Biochemist: Which surface of the target, a Toprim domain-containing protein from a Candidatus Woesearchaeota archaeon, does this nanobody cover?

The target sequence is: MEQLNQLKNLKNDEIIVVEGKNDMRALRKLGIDSSIFLLNNRYKSLVERSESLAKSSRVILLLDTDQKGQELTKQMQNHLKDQGVHVNTKLGKTLLRTAGCRTVESLASVLNKTG

The starting nanobody is: QVQLQESGGGLVQAGGSLRLSCAASGSDFSDDDMGWYRQAPGKEREFVAGIDWSGRTDYADSVKGRFTISRDNAKNTVYLQMNSLKPEDTAVYYCAVVADYHGLAYLRGRDLISYWGQGTQVTVSS

In silico complex, binder last:
């Protein structure tokens, strides 16, 4: 799967953004060892989390494609753009669509079964 | 409430060995990257060793080949085996966790550390 290969071959200054640890675990089960940032932090605002990411050359947003995930993607994209960060949302959306998943955490079970 | 508790420090002769432990409580850090830092009197806190979620490790040049970092996720604990100790290894040693970022390189940045331990003194006499 082309999208998985792209996620596995990220540069050292690129980072994947997911919501929580279950999403990260799913990616790790798929052999993705690339750097990951977790958005789920009850002590930081969305603005503060986007400021933490400003050090990266490119951010790959990989969030759920349901209504909540789409809104979070848009909010993060807007904040990161304001910080001058290059943001990719297409890779994550294409991966979830091709796998038939709406949630990132289900990717490992779906893709490992289909081989 | 997250707590990191270091132990295993003490006084040791040059050439000797110590094993530091850092027991974490208040959260499960099995998926997080963890590390050890040290601070000698009058110096800034410096990176010593880091270990990622998969067990991959990184070391400062000054300790490479002498120190070994490891983790036991069942005990929520990270260790530092220090061999061939030198007087210049004398410092307070701190355990650290990076909770937001997951990538071995992020342990080298002190400003990205989410949680610090209270420290344990290591003194190496000649």
């Amino acid at each position: 799967m082309e999208q998985l290969n792209q996620l596995k071959n990220l540069k050292n200054d690129e980072i994947i953004v997911v919501e929580g640890k279950n999403d990260m675990r799913a990616l790790r089960k798929l052999g993705i060892d690339s750097s990951i940032f977790l958005l789920n932090n009850r002590y930081k605002s969305l603005v503060e989390r986007s400021e933490s990411l400003a050090k990266s050359s490119r951010v790959i947003l990989l969030l759920d494609t349901d209504q909540k995930g789409q809104e979070l993607t848009k909010q993060m994209q807007n904040h990161l753009k304001d910080q001058g960060v290059h943001v990719n949302t297409k890779l994550g959306k294409t991966l979830l669509r091709t796998a038939g998943c709406r949630t990132v955490e289900s990717l490992a079970s779906v893709l490992n079964k289909t081989g | 409430q997250v707590q990191l508790q270091e132990s295993g420090g003490g006084l040791v002769q040059a050439g000797g060995s110590l094993r530091l432990s850092c027991a974490a409580s208040g959260s499960d850090f099995s998926d997080d990257d963890m590390g050890w830092y040290r601070q000698a009197p009058g110096k800034e806190r410096e990176f010593v060793a880091g270990i990622d979620w998969s067990g991959r490790t990184d070391y400062a040049d000054s300790v490479k080949g002498r120190f070994t970092i490891s983790r036991d996720n069942a005990k929520n604990t990270v260790y530092l085996q220090m061999n061939s100790l030198k007087p210049e290894d004398t410092a307070v040693y701190y355990c650290a966790v990076v909770a937001d970022y997951h990538g071995l390189a992020y342990l080298r940045g002190r400003d990205l550390i989410s949680y610090w331990g209270q420290g344990t003194q290591v003194t190496v006499s000649s």

Structural biologist: It covers target strands carrying Ile15 and Ile36 to Leu38, nearby loops, and helices carrying Lys21 to Arg28 and Arg49 to Leu53. Numbering is sequential along each chain, with no antibody scheme. Every structure and effect here is computed rather than measured.

Biochemist: Tell me what H102I in the nanobody does to predicted affinity for the target.

Structural biologist: It lowers it sharply. His102, in CDR3, rests against the target's Met24, Ile36 and Leu38 and forms a backbone-to-backbone hydrogen bond with Ile36. With isoleucine, the complex has no reliable pose. A branched side chain may fit poorly where a flat ring sits.

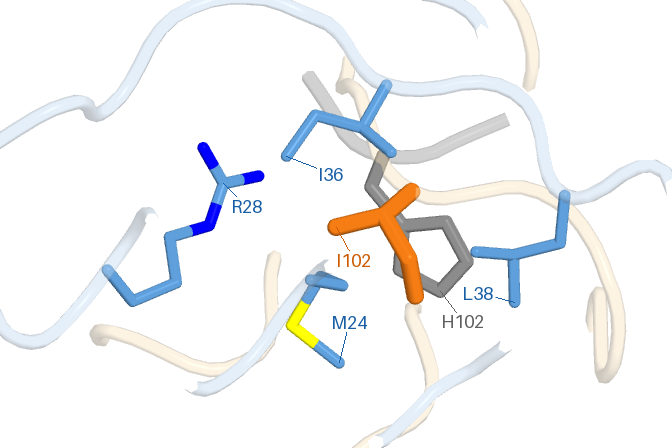
H102I beside target Met24, Arg28, Ile36 and Leu38, with the old side chain gray, the new one orange and target residues blue. These views use one predicted model apiece and draw its polar contacts as dashes; the discussion ignores those that don't recur across predictions.

Biochemist: Does W53Q/Y101M leave predicted binding intact?

Structural biologist: No, it impairs it. In CDR2, Trp53 lies against the target's Arg28 and Asp33, while glutamine keeps only Arg28. In CDR3, Met101 retains Tyr101's packing with target Ile15, Phe37 and Ser52 but loses the hydrogen bond to Ser52's backbone. Elsewhere, binder Tyr106 gains a hydrogen bond to Ser56, and binder Asp31 stops packing against Arg25. Either lost ring could be responsible.

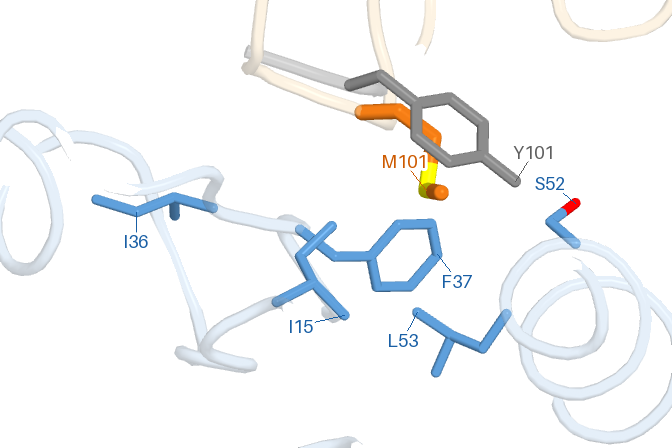
Y101M with target Ile15, Phe37 and Ser52.

Biochemist: Claim: the H102Q variant and the running best, still the starting design, are predicted to bind about equally. True or false?

Structural biologist: False; the variant is predicted to bind worse. Glutamine can mimic some of histidine's hydrogen bonding, yet no dependable pose emerges. Polarity alone apparently cannot replace the ring against the target's Met24, Ile36 and Leu38.

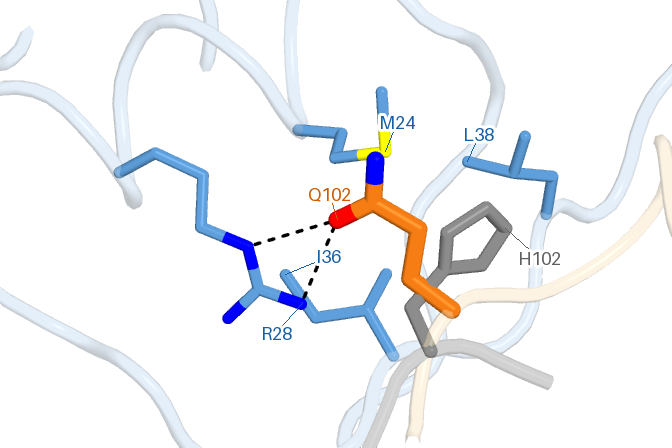
H102Q with target Met24, Ile36 and Leu38.

Biochemist: I'm deciding whether to order H102L. Is it expected to bind better or worse than the running best?

Structural biologist: Much worse in the prediction, and again the pose is uncertain. Leucine might seem suited to histidine's hydrophobic neighbors, but both aliphatic replacements fare worse than glutamine. I infer that this site favors histidine's combination of flatness and polarity.

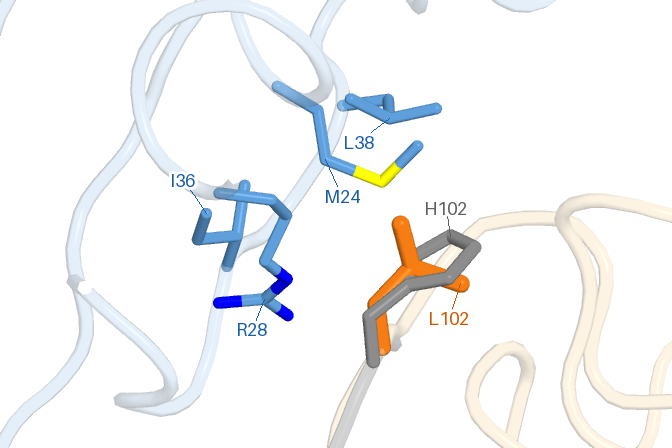
H102L with target Met24, Ile36 and Leu38.

Biochemist: Tell me what Y101T/Y106F does to modelled affinity.

Structural biologist: It lowers it. Both CDR3 tyrosines touch the target's Ile15, and Tyr101 also reaches Phe37 and Ser52. The variant cannot be placed with confidence, so its contacts are unknown. Threonine may be too short to cover that patch, but this step cannot separate that from losing Tyr106's hydroxyl.

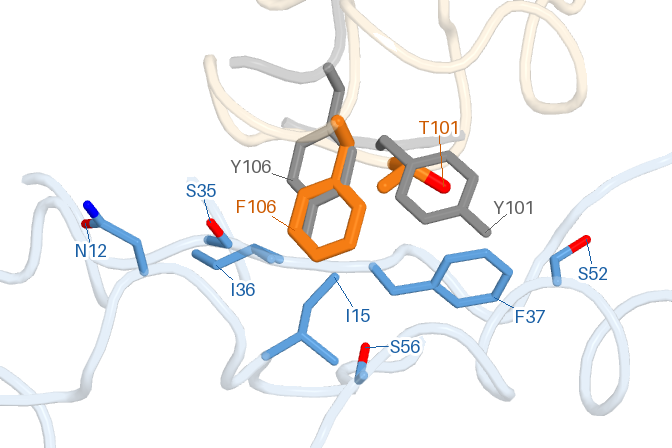
Y101T/Y106F with target Ile15, Phe37 and Ser52.

Biochemist: Does A99V preserve computed binding?

Structural biologist: Yes, and the prediction improves greatly. Alanine and valine at this CDR3 position both only graze the target's Leu38, so the contacts don't explain the gain. Valine may steady the loop ahead of binder residues 100 to 102. A99V is carried forward into the running best.

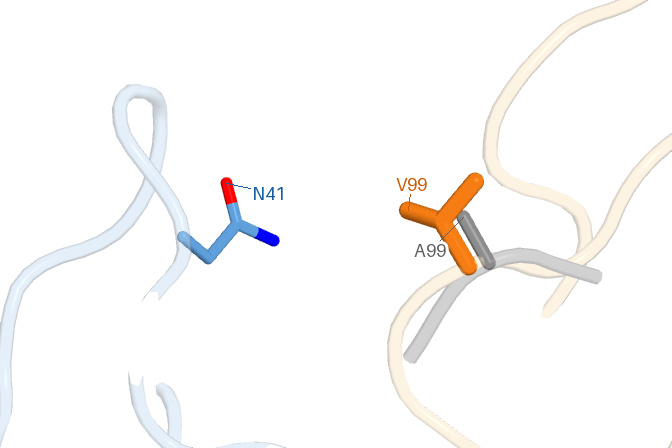
A99V near target Asn41.

Biochemist: Claim: adding Y101F/L112E leaves predicted binding about equal to the running best. True or false?

Structural biologist: False; the variant is predicted to bind better. Phe101 keeps the packing against target Ile15, Phe37 and Ser52 without tyrosine's hydrogen bond, so that bond appears dispensable. Position 112, also in CDR3, just brushes the target's Lys55 as either leucine or glutamate. The negative charge could complement that lysine, though no salt bridge appears. Neither replacement can take sole credit, and both stay.

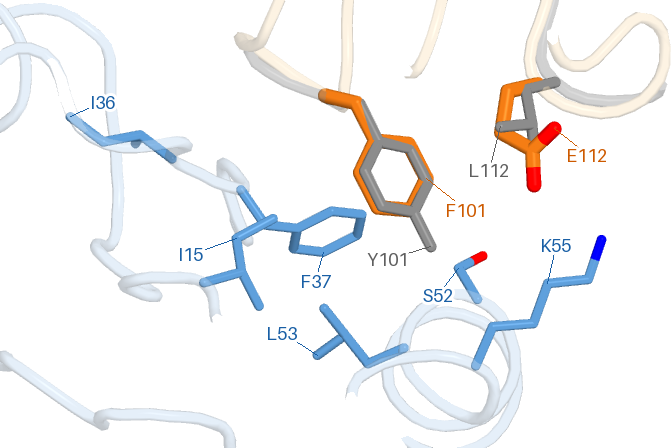
Y101F/L112E with target Ile15, Phe37, Ser52 and Lys55.

Biochemist: Suppose I order V99G/E112L. Should I expect better or worse binding than the running best?

Structural biologist: Worse; predicted binding drops. Gly99 skims the target's Leu38 as valine does. The restored Leu112 lightly touches target Arg49 and Ser52 instead of Lys55, and binder Phe101 adds packing against Arg49 and Leu53. Those extra contacts bring no net benefit. Glycine may loosen the loop, the lost charge may matter, or both.

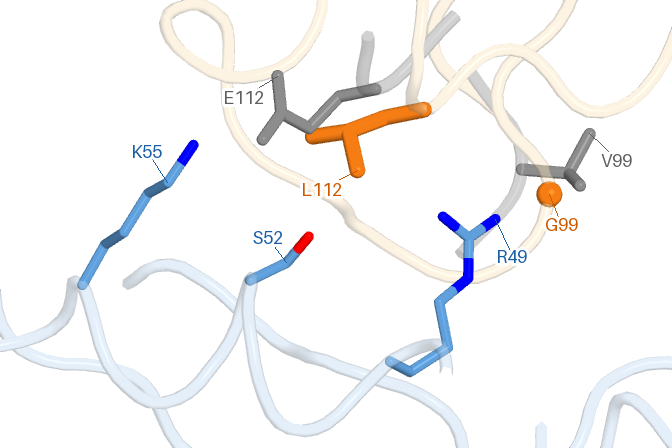
V99G/E112L with target Arg49, Ser52 and Lys55.

Biochemist: Tell me what Y106E does to predicted affinity.

Structural biologist: It lowers it substantially. Tyr106 covers the target's Ile15, whereas glutamate contacts Ser35 and hydrogen-bonds to it. Binder His102 also loses its packing against Ile36 and gains a backbone hydrogen bond with Arg28. The new polar contacts seem a poor exchange for covering two hydrophobic strand residues.

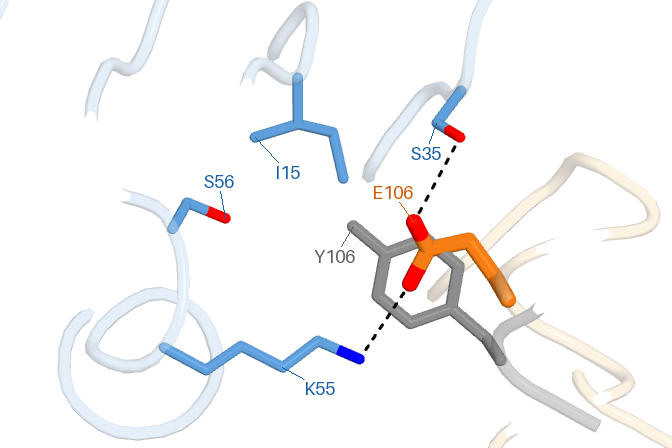
Y106E with target Ile15 and Ser35.

Biochemist: Does modelled binding survive W53E/F101T?

Structural biologist: No, it is severely impaired in the prediction. In the running best, Trp53 leans on the target's Arg28, and Phe101 on Ile15, Phe37 and Ser52. Glutamate could in principle pair with that arginine, but without the two rings there is no trustworthy pose. Both variants with Thr101 lose out, although each carries a second replacement.

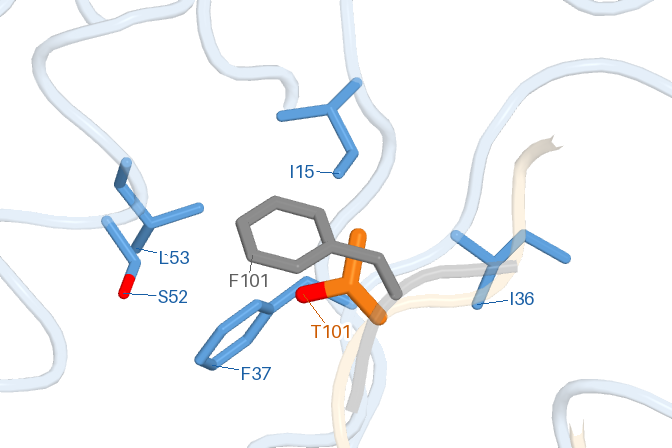
F101T with target Ile15, Phe37 and Ser52.

Biochemist: Claim: W53F and the running best have about the same computed affinity. True or false?

Structural biologist: False; computed binding is far weaker. Phenylalanine still meets the target's Arg28, and binder Arg56 gains a hydrogen bond to Asp33's backbone, while binder Asp100 loses its packing against Phe37. Being aromatic is apparently not enough here. Tryptophan's larger ring may lie better along the arginine and help seat the whole nanobody.

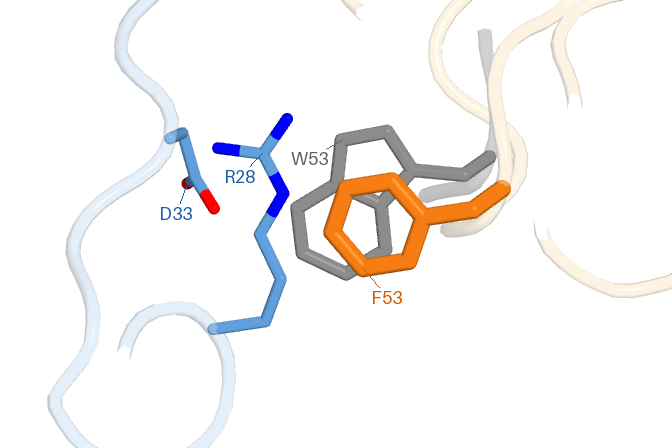
W53F with target Arg28 and Asp33.

Biochemist: If I order F101Y/G103A, is it expected to bind better or worse than the running best?

Structural biologist: Far worse, by prediction. Tyr101 regains the hydrogen bond to the backbone of target Ser52 but packs only against Ile15 and Phe37. In CDR3, Gly103 hardly reaches the target's Ser35, whereas alanine presses on it. As with Y106E, binder His102 trades packing against Ile36 for a backbone hydrogen bond with Arg28. Earlier running bests accommodate Tyr101, so I suspect the added methyl displaces the loop, but G103A is not tested alone.

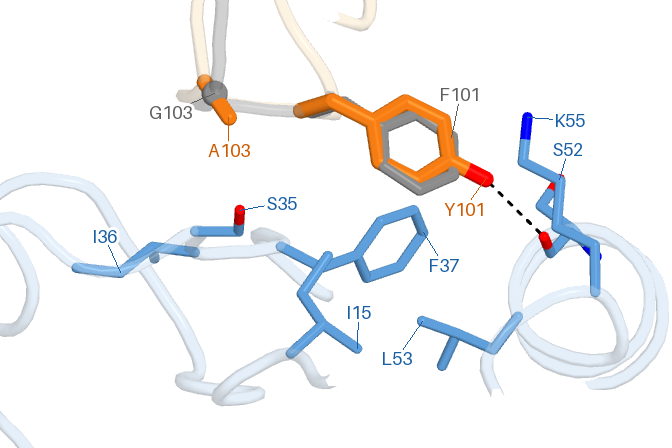
F101Y/G103A with target Ile15, Ser35, Phe37 and Ser52.

Biochemist: Tell me how D32K affects predicted affinity.

Structural biologist: It lowers it steeply. Asp32, in CDR1, forms a salt bridge with the target's Lys21, and the lysine variant has no convincing pose. Reversing the charge probably turns attraction into repulsion at a helix that also presents Arg25 and Arg28.

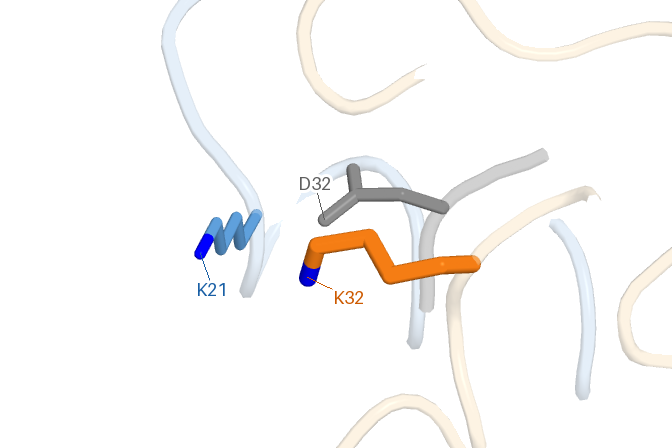
D32K with target Lys21.

Biochemist: Does R56Y leave computed binding intact?

Structural biologist: No, the prediction suffers heavily. Arg56, in CDR2, makes a salt bridge with Asp33 in a target loop, while tyrosine finds no lasting contact. A neutral ring cannot supply the complementary charge, which likely explains the loss.

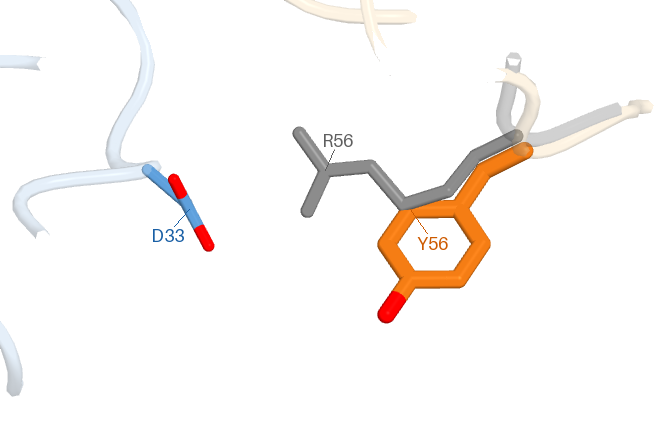
R56Y with target Asp33.

Biochemist: Claim: V98N and the running best are predicted to bind about equally. True or false?

Structural biologist: False; the variant is predicted to bind better. Neither valine nor asparagine at this CDR3 position touches the target consistently, though binder Asp31 regains packing against target Arg25. Any effect is presumably indirect, perhaps through loop shape, and the contacts leave the cause open. V98N is kept.

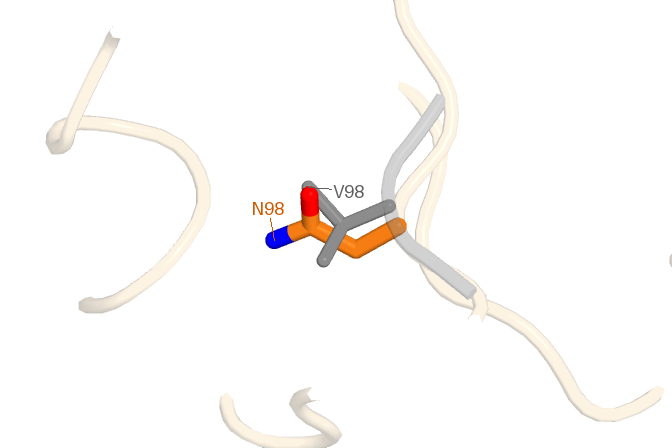
V98N, with no target residue close enough to be drawn.

Biochemist: Which design comes out best overall?

Structural biologist: The one carrying V98N/A99V/Y101F/L112E. It is predicted to bind far better than the start, with a confidently modelled interface.

Its sequence is: QVQLQESGGGLVQAGGSLRLSCAASGSDFSDDDMGWYRQAPGKEREFVAGIDWSGRTDYADSVKGRFTISRDNAKNTVYLQMNSLKPEDTAVYYCAVNVDFHGLAYLRGRDEISYWGQGTQVTVSS

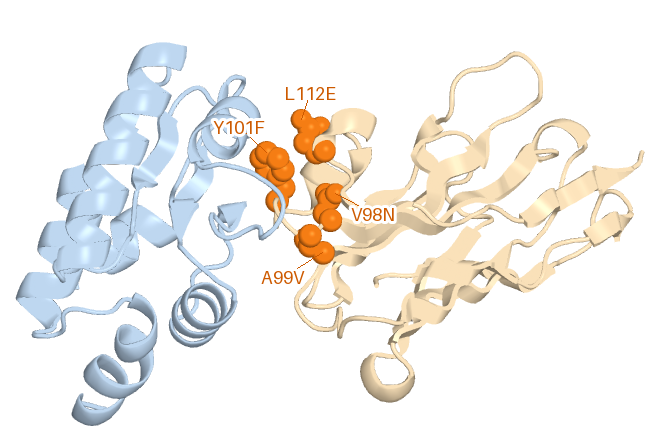
The final complex, with the target pale blue, the binder pale orange and side chains that differ from the start as orange spheres.

Biochemist: So what does this target want from a binder?

Structural biologist: The predictions favor a CDR3 that pairs with the target's strand and covers its hydrophobic side chains. Binder Asp100 and His102 make backbone hydrogen bonds to Leu38 and Ile36, and histidine beats every replacement tried. Asp100, never varied, also hydrogen-bonds to Asn41 and forms a salt bridge with Arg49, in place of its starting partner Lys44. Rings at binder positions 101 and 106 cover target Ile15, with Phe101 also against Phe37.

Around that core, they favor binder Trp53 against target Arg28 and matched charges: binder Asp31, Asp32 and Arg56 with target Arg25, Lys21 and Asp33, respectively. Val99 and Asn98 help with little or no direct contact, while Glu112 is supported only alongside Phe101.

They argue against aliphatic residues at binder position 102, glutamate at 106, a smaller ring at 53, and breaking the salt bridges at 32 or 56. Less certainly, they disfavor threonine at 101, glycine at 99 and added bulk at 103.